# Designing a minibinder against chorismate mutase

The target is chorismate mutase from Halobacteria.

Target sequence: MTPDTDANADTDTDADTDTAVNTESKVDGGIVTTESDSLESLRKEIKSIDRELVELIARRTYVADSIAQVKSEQGLPTTDEGQEARVMERAGINAEQFDVDANLVKAVFRLLIELNKVEQRQNR

Starting binder: QAYRELSGAEQAEWLRRLRQAQTALVLAFLEGTRTGSSFEELQAYLRAVAREAAGGFSDLQEQLFEAVDRQIEFLKENNMESIFDLQ

The two are predicted to dock like this:
């Protein structure tokens, strides 16, 4: 039986509140809008970034869960040291690409791997 | 109580909490490296997050603690103090 995703997943998106469009034309009038507008724009950008970060972590967890399901169906072990090494290698390469501390990025992915193992052990 | 001894509904909640804990612990790790200055502080913070996420499932809490502790031990063994980039 396939659970039906109810119509709530259909957008109740009332995306147009009065704040959705800033119709103030004061910006082009040579008058710098107040600090409130600039700060609010930056806060909005941070909220968007935070949302994307949570989404990506959650999506990665979902994919790892799917991988665990495939492994269970095929009788494969939870730990794959070769694959873990490749994840860590990519973390280092990506850290360099984005000029982020490689140890920090590797630590994050090491933690993700360890946490994924907890779920994988329960799915058998 | 071990996972396999739980009811089906309890197992579903256990798994839901585990999945949320993975996100929470990664975010807490990033925050802890920014605000903390030692592996001991980071470990304590992550364990607090894990306890909250486990929601009373003692087996889940224990397994999350083990994952946190293994993470901290790995960082110490590899001299990765640079993750606490002190500003």
């Amino acid at each position: 039986m396939t659970p039906d995703t109810d119509a709530n997943a259909d957008t109740d998106t009332d995306a147009d509140t009065d704040t959705a469009v800033n119709t103030e034309s004061k910006v082009d009038g040579g008058i710098v809008t107040t600090e409130s507008d600039s700060l609010e724009s930056l806060r909005k950008e941070i909220k968007s970034i935070d949302r994307e970060l949570v989404e990506l972590i959650a999506r990665r967890t979902y994919v790892a869960d799917s991988i665990a399901q495939v492994k269970s169906e095929q009788g494969l072990p939870t730990t794959d040291e070769g694959q873990e090494a490749r994840v860590m290698e990519r973390a280092g390469i990506n850290a360099e690409q984005f000029d982020v501390d490689a140890n920090l990025v590797k630590a994050v992915f090491r933690l993700l791997i360890e946490l994924n193992k907890v779920e994988q052990r329960q799915n058998r | 109580q071990a996972y396999r001894e739980l009811s089906g509904a309890e197992q579903a909640e256990w798994l839901r909490r585990l999945r949320q804990a993975q996100t929470a612990l990664v975010l807490a790790f990033l925050e802890g490296t920014r605000t903390g200055s030692s592996f001991e502080e980071l470990q304590a913070y992550l364990r607090a997050v894990a306890r909250e996420a486990a929601g009373g499932f003692s087996d889940l809490q224990e397994q999350l603690f083990e994952a946190v502790d293994r993470q901290i031990e790995f960082l110490k063994e590899n001299n990765m103090e640079s993750i606490f980039d002190l500003q």

All structures and rankings here are computed, so they describe the predicted quality of an interface and rest on no experiment.

## Helices 1 and 3 along the target's hydrophobic face

Step 1. The starting binder is the first template, the design to which mutations are applied until another outranks it. Its V26, in helix 1, rests against target I57 and L112. What does V26→K do?

Prediction: The design ranks lower. Lysine keeps those contacts and reaches target L115, while binder Q22 loses its hydrogen bond to target N116. A positive charge probably sits poorly among these hydrocarbon side chains.

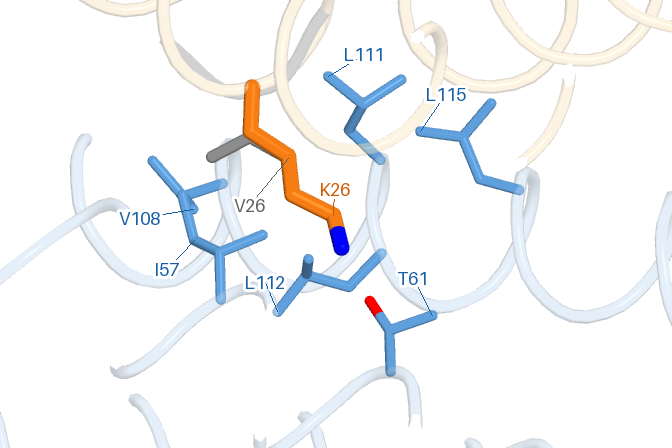
V26→K near target I57, L112 and L115, with the old side chain in gray, the new one in orange and target residues in blue. Throughout, dashed lines are the polar contacts of just the one model drawn; a bond that most other predictions lack is treated as absent in the text.

Step 2. Binder L18, in helix 1, lies against target V118 and E119. How does L18→F compare?

Prediction: The rank is about the same, so the template stays. The ring keeps both neighbors and adds target L115, while binder F29 loses touch with target L111. The site seems to have room for a larger hydrophobic residue without rewarding it.

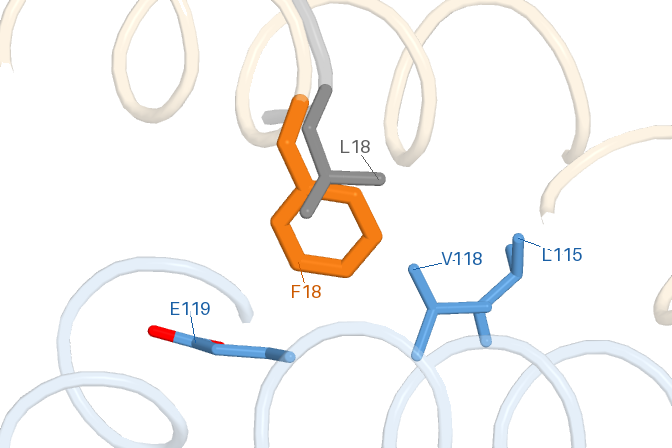
L18→F beside target L115, V118 and E119.

Step 3. Binder L30, in helix 1, only grazes target L104 and V108, and L75, in helix 3, sits on target A107. What follows from L30→V with L75→W?

Prediction: The pair ranks far lower, and the binder can no longer be placed reliably on the target. Tryptophan may be too bulky for the close approach to target A107, but neither mutation is tested alone.

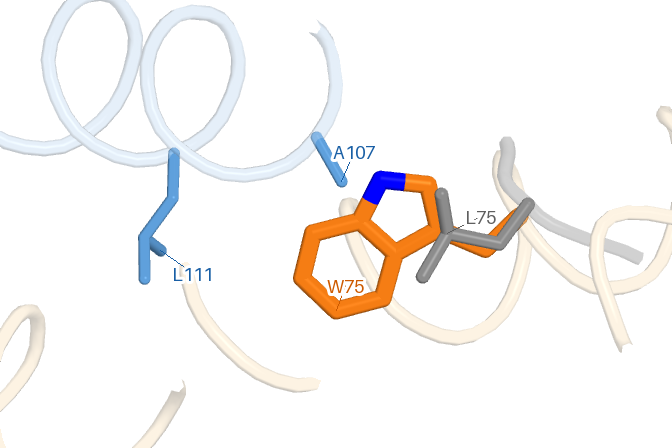
L75→W with target A107 and L111.

Step 4. Binder A67, in helix 3, makes only faint contact with target E114, L115 and V118. Where does A67→W rank?

Prediction: Lower than the template. Tryptophan presses against target L111, E114 and L115, and hydrogen bonds appear elsewhere. These gains do not explain the drop, though the large ring may crowd the meeting helices.

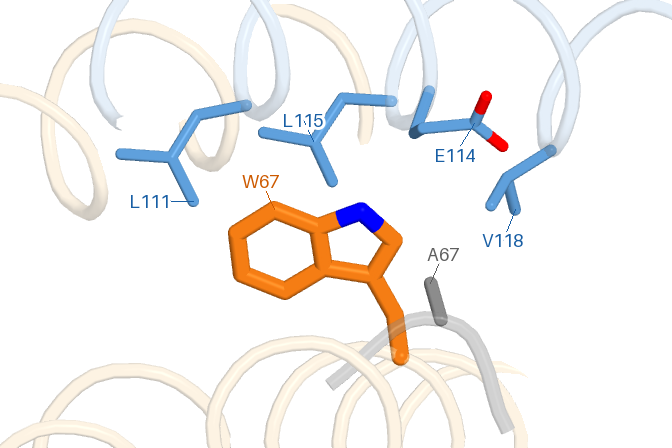
A67→W among target L111, E114, L115 and V118.

Step 5. Binder F29, in helix 1, covers target A107, V108 and L111. What is the effect of F29→Y, which adds a hydroxyl?

Prediction: The mutant ranks lower. Tyrosine stays on target V108 and L111 but leaves A107, and binder S82 and I83 both lose target N103. The hydroxyl is probably hard to accommodate in this nonpolar patch.

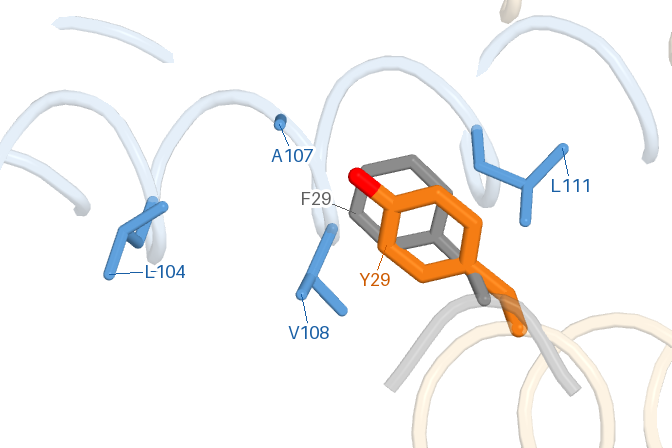
F29→Y against target L104, A107, V108 and L111.

Step 6. Binder L25, in helix 1, touches target L115, and F74, in helix 3, touches target R110. How do L25→R and F74→Y fare together?

Prediction: They rank far lower. Arginine lies across target L111 and L115, tyrosine meets target M88 and R110, and binder L27 loses target I57. Placing a charge against leucines is a plausible cost, although the tyrosine may share the blame.

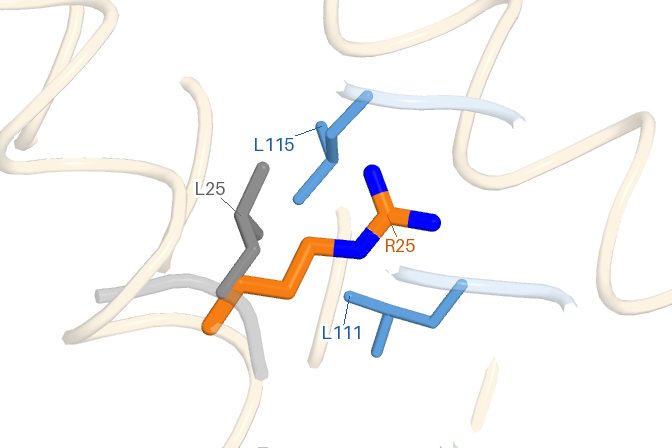
L25→R next to target L111 and L115.

## The flanks near target I57, N103 and R110

Step 7. In binder helix 1, A21 has no lasting contact with the target, while T23 leans on target I57. What comes of A21→G with T23→I?

Prediction: The rank hardly moves, and neither mutation is kept. Isoleucine spreads over target V54, I57 and A58, while glycine stays out of the interface. Glycine tends to destabilize helices, so it could be masking a benefit from the wider packing.

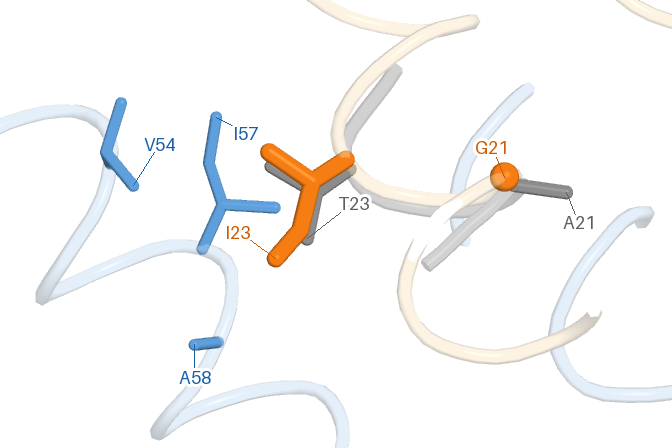
T23→I and A21→G, with target V54, I57 and A58.

Step 8. Binder T23 leans on target I57, and S82, in helix 4, hydrogen-bonds to target N103. What happens with T23→P and S82→N?

Prediction: This design ranks higher and becomes the template. Proline contacts target V54 and I57, and asparagine hydrogen-bonds to target D101 as well as N103. Binder Q22 also gains a hydrogen bond to target T61, though binder L27 leaves I57. Proline often strains a helix, but its compact nonpolar ring may suit this patch, and the longer amide may reach the target's loop better than serine. Either mutation could be responsible.

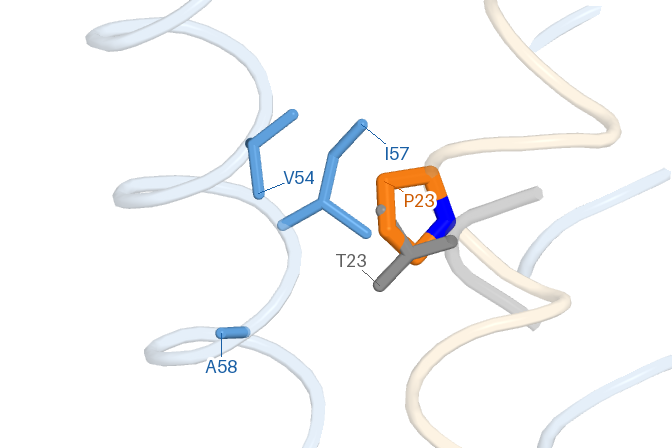
T23→P beside target V54, I57 and A58.

Step 9. In binder helix 3, Q63 touches target V118 and hydrogen-bonds to Q122, while Q71 touches target L111 and hydrogen-bonds to the backbone of A107. How does the template respond to Q63→N and Q71→I?

Prediction: The result is roughly a tie, and both glutamines stay. Asparagine keeps target V118 and bonds to R121 instead. Isoleucine gives up the backbone bond and lies against target R110, L111 and E114, while binder L75 loses target A107. The gains and losses may cancel.

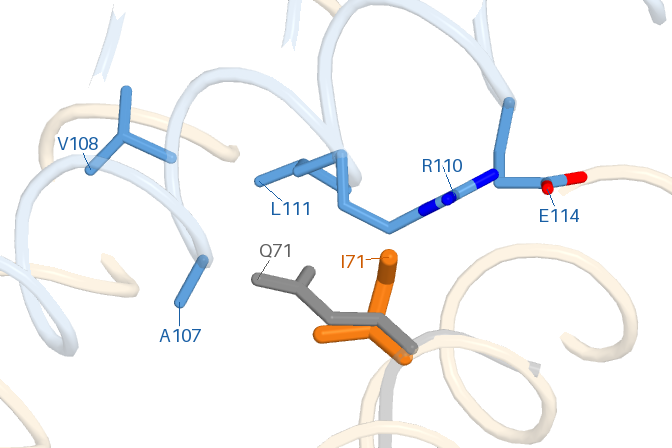
Q71→I near target A107, R110, L111 and E114.

## Along binder helix 1

Step 10. Binder P23 contacts target V54 and I57, and F29 now covers target L104, A107 and V108. What do P23→F and F29→W do together?

Prediction: The design ranks far lower. No dependable arrangement of the complex emerges, so new contacts cannot be read. Either enlarged side chain might keep helix 1 from settling against the target.

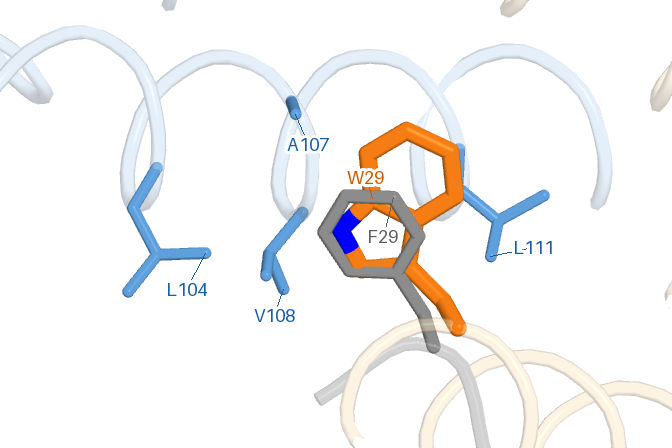
F29→W with target L104, A107, V108 and L111.

Step 11. Binder V26 rests on target I57 and L112, and I83, in helix 4, on target N103 and L104. Where do V26→E and I83→V leave the design?

Prediction: About level with the template, which is retained. Glutamate keeps the old neighbors, adds target V108 and L111, and is modelled with a hydrogen bond to the backbone of L112. The shorter residue at 83 loses target L104. That hydrogen bond may help glutamate fit where lysine fares poorly, though the second mutation clouds the comparison.

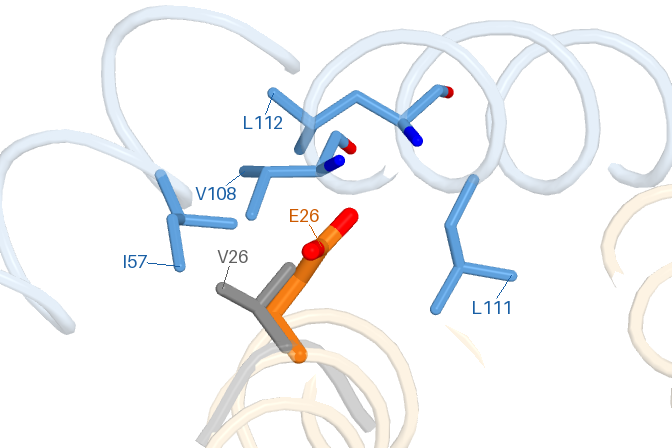
V26→E among target I57, V108, L111 and L112.

Step 12. Binder Q22 hydrogen-bonds to target T61 and N116 and lies against T61 and L115. What is the outcome of Q22→L?

Prediction: The rank is essentially unchanged, and glutamine stays. Leucine cannot form those hydrogen bonds but still touches target T61 and L115. Hydrophobic packing may make up for them, or they may contribute little to begin with.

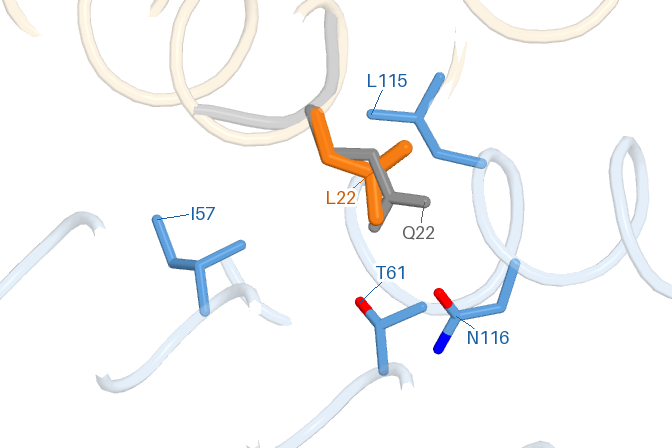
Q22→L near target T61, L115 and N116, with the old binder superimposed on the new pose.

Step 13. Binder W14, early in helix 1, touches target Q122, and L18 touches target V118 and E119. How do W14→L and L18→I compare with the template?

Prediction: They rank about the same and are not adopted. Leucine only brushes target Q122, while isoleucine contacts E119 and Q122. Binder Y3 and Q63 also lose their links to that glutamine, which suggests that this rim of the interface carries little weight.

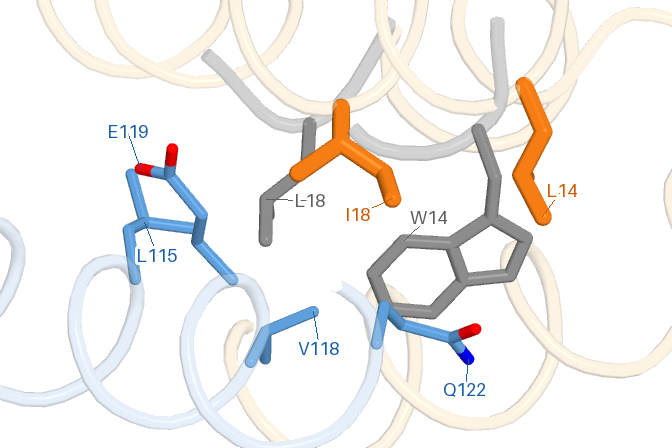
L18→I and W14→L, with target L115, V118, E119 and Q122.

Step 14. Binder L25 sits against target L115. What does L25→Y bring?

Prediction: A lower rank. Tyrosine touches target L111 and L115, as arginine does in step 6. Both replacements are larger and more polar than leucine, so the position probably prefers a modest nonpolar side chain.

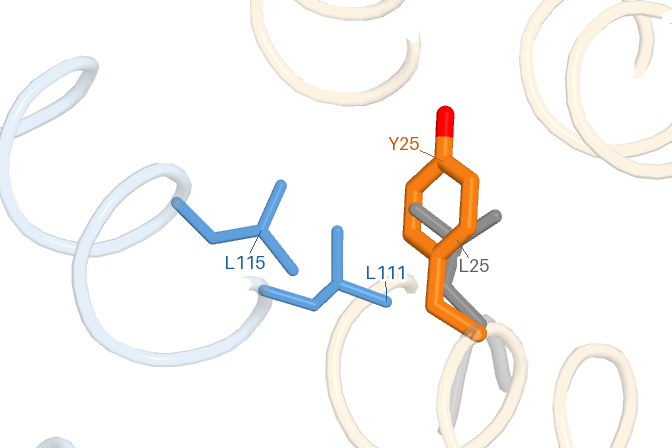
L25→Y beside target L111 and L115.

## The surfaces around target L104, A107 and E119

Step 15. Binder L86, in helix 4, contacts target D101 and L104. How does L86→I fare?

Prediction: It ranks level with the template, so leucine remains. Isoleucine touches the same residues, and binder R70 loses its packing against target E114. The branching of the side chain seems to matter little here.

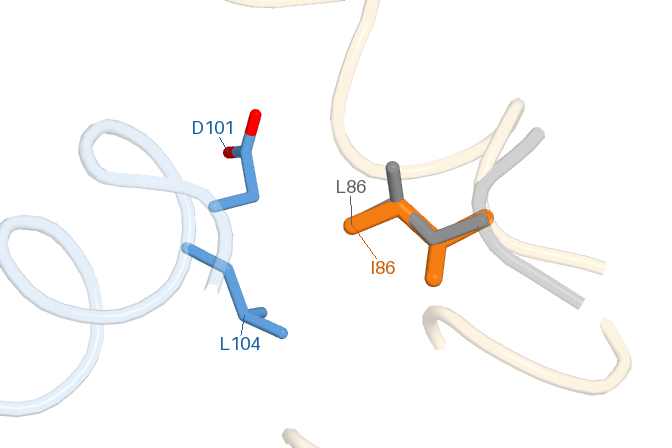
L86→I next to target D101 and L104.

Step 16. In the template carrying P23 and N82, binder F29 of helix 1 covers target L104, A107 and V108. What does F29→Y do in this setting?

Prediction: Once again it ranks lower. Tyrosine hydrogen-bonds to the backbone of target L104 and touches A107 and V108, but binder N82 loses its bonds to target D101 and N103. In both templates tyrosine costs position 82 its hydrogen bonding, so making room for the hydroxyl may displace helix 4.

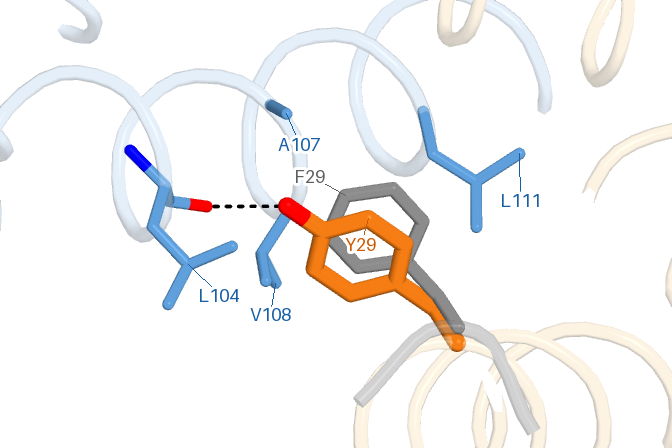
F29→Y among target L104, A107, V108 and L111.

Step 17. Binder L15, in helix 1, lies against target E119. Where does L15→S place the design?

Prediction: It ranks higher, and serine joins the template. The new residue makes no persistent target contact. Elsewhere binder A67 gains target L115 and binder M80 gains target A107, while binder R19 loses its salt bridge to target E119 and binder Q22 its hydrogen bond to target N116. Removing a greasy side chain from beside a carboxylate may let the binder seat better, but the contacts do not settle the cause.

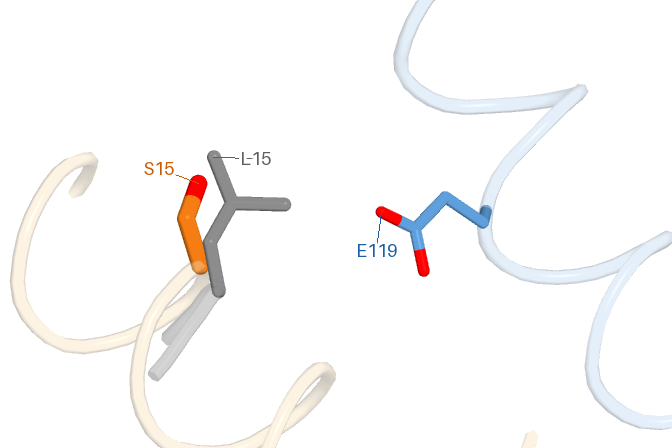
L15→S with target E119.

Step 18. In binder helix 3, Q71 hydrogen-bonds to the backbone of target A107 and touches R110 and L111, while L75 sits on target A107. What results from Q71→T and L75→I?

Prediction: The rank stays about the same, and the template stands. Threonine keeps the packing without the hydrogen bond, isoleucine holds target A107, and binder F29 trades target L104 for L111. As in step 9, the backbone bond appears dispensable.

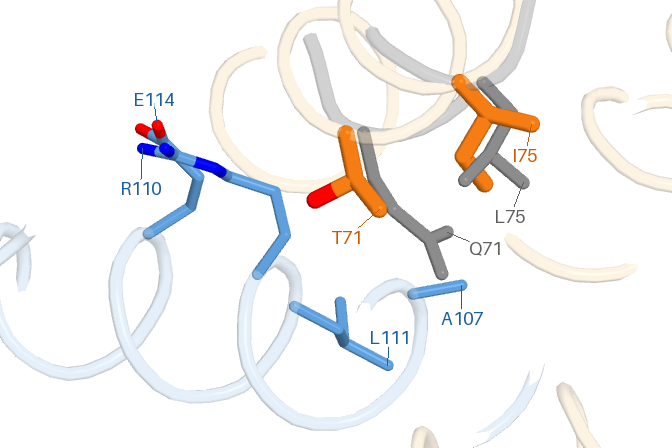
Q71→T and L75→I near target A107, R110, L111 and E114.

## The whole interface

The best design is the template from step 17, which ranks higher than the start and has a confidently predicted interface. It carries L15→S, T23→P and S82→N.

Final binder: QAYRELSGAEQAEWSRRLRQAQPALVLAFLEGTRTGSSFEELQAYLRAVAREAAGGFSDLQEQLFEAVDRQIEFLKENNMENIFDLQ

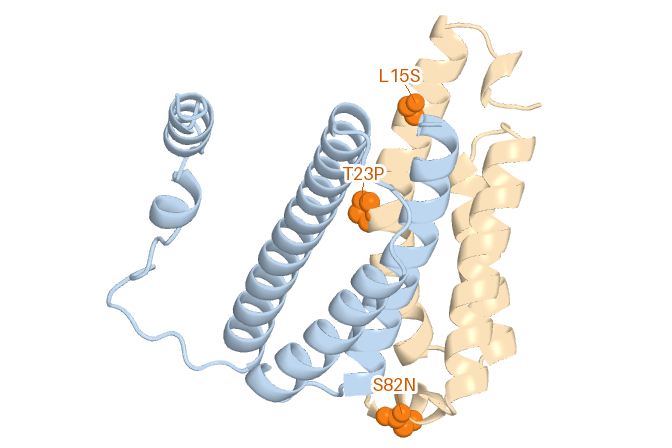
The final complex, with the target in pale blue, the binder in pale orange and the side chains that differ from the start as orange spheres.

The predictions favor a binder that covers the target's hydrophobic face with closely fitting nonpolar side chains. In helix 1, that means L25 on target L115, V26 on target I57 and L112, and F29 on target L104, A107 and V108. In helix 3, they favor alanine over tryptophan at 67 and accept leucine or isoleucine at 75, against target A107.

Toward the edges, they favor a small polar serine at binder position 15, near target E119. They also favor proline at 23, on target V54 and I57, together with asparagine at 82, which bonds to target D101 and N103. Binder positions 14, 18, 22, 63, 71, 83 and 86 tolerate the replacements tried, even some that remove hydrogen bonds.

The binder substitutions to avoid are lysine at 26, tyrosine at 25 or 29, and tryptophan at 67. Arginine at 25, phenylalanine at 23 and tryptophan at 29 or 75 are also suspect, though each appears only alongside another mutation. On this target, enlarging a side chain to touch more residues does not by itself improve predicted binding, and the predictions favor keeping the nonpolar center intact while adjusting its edges.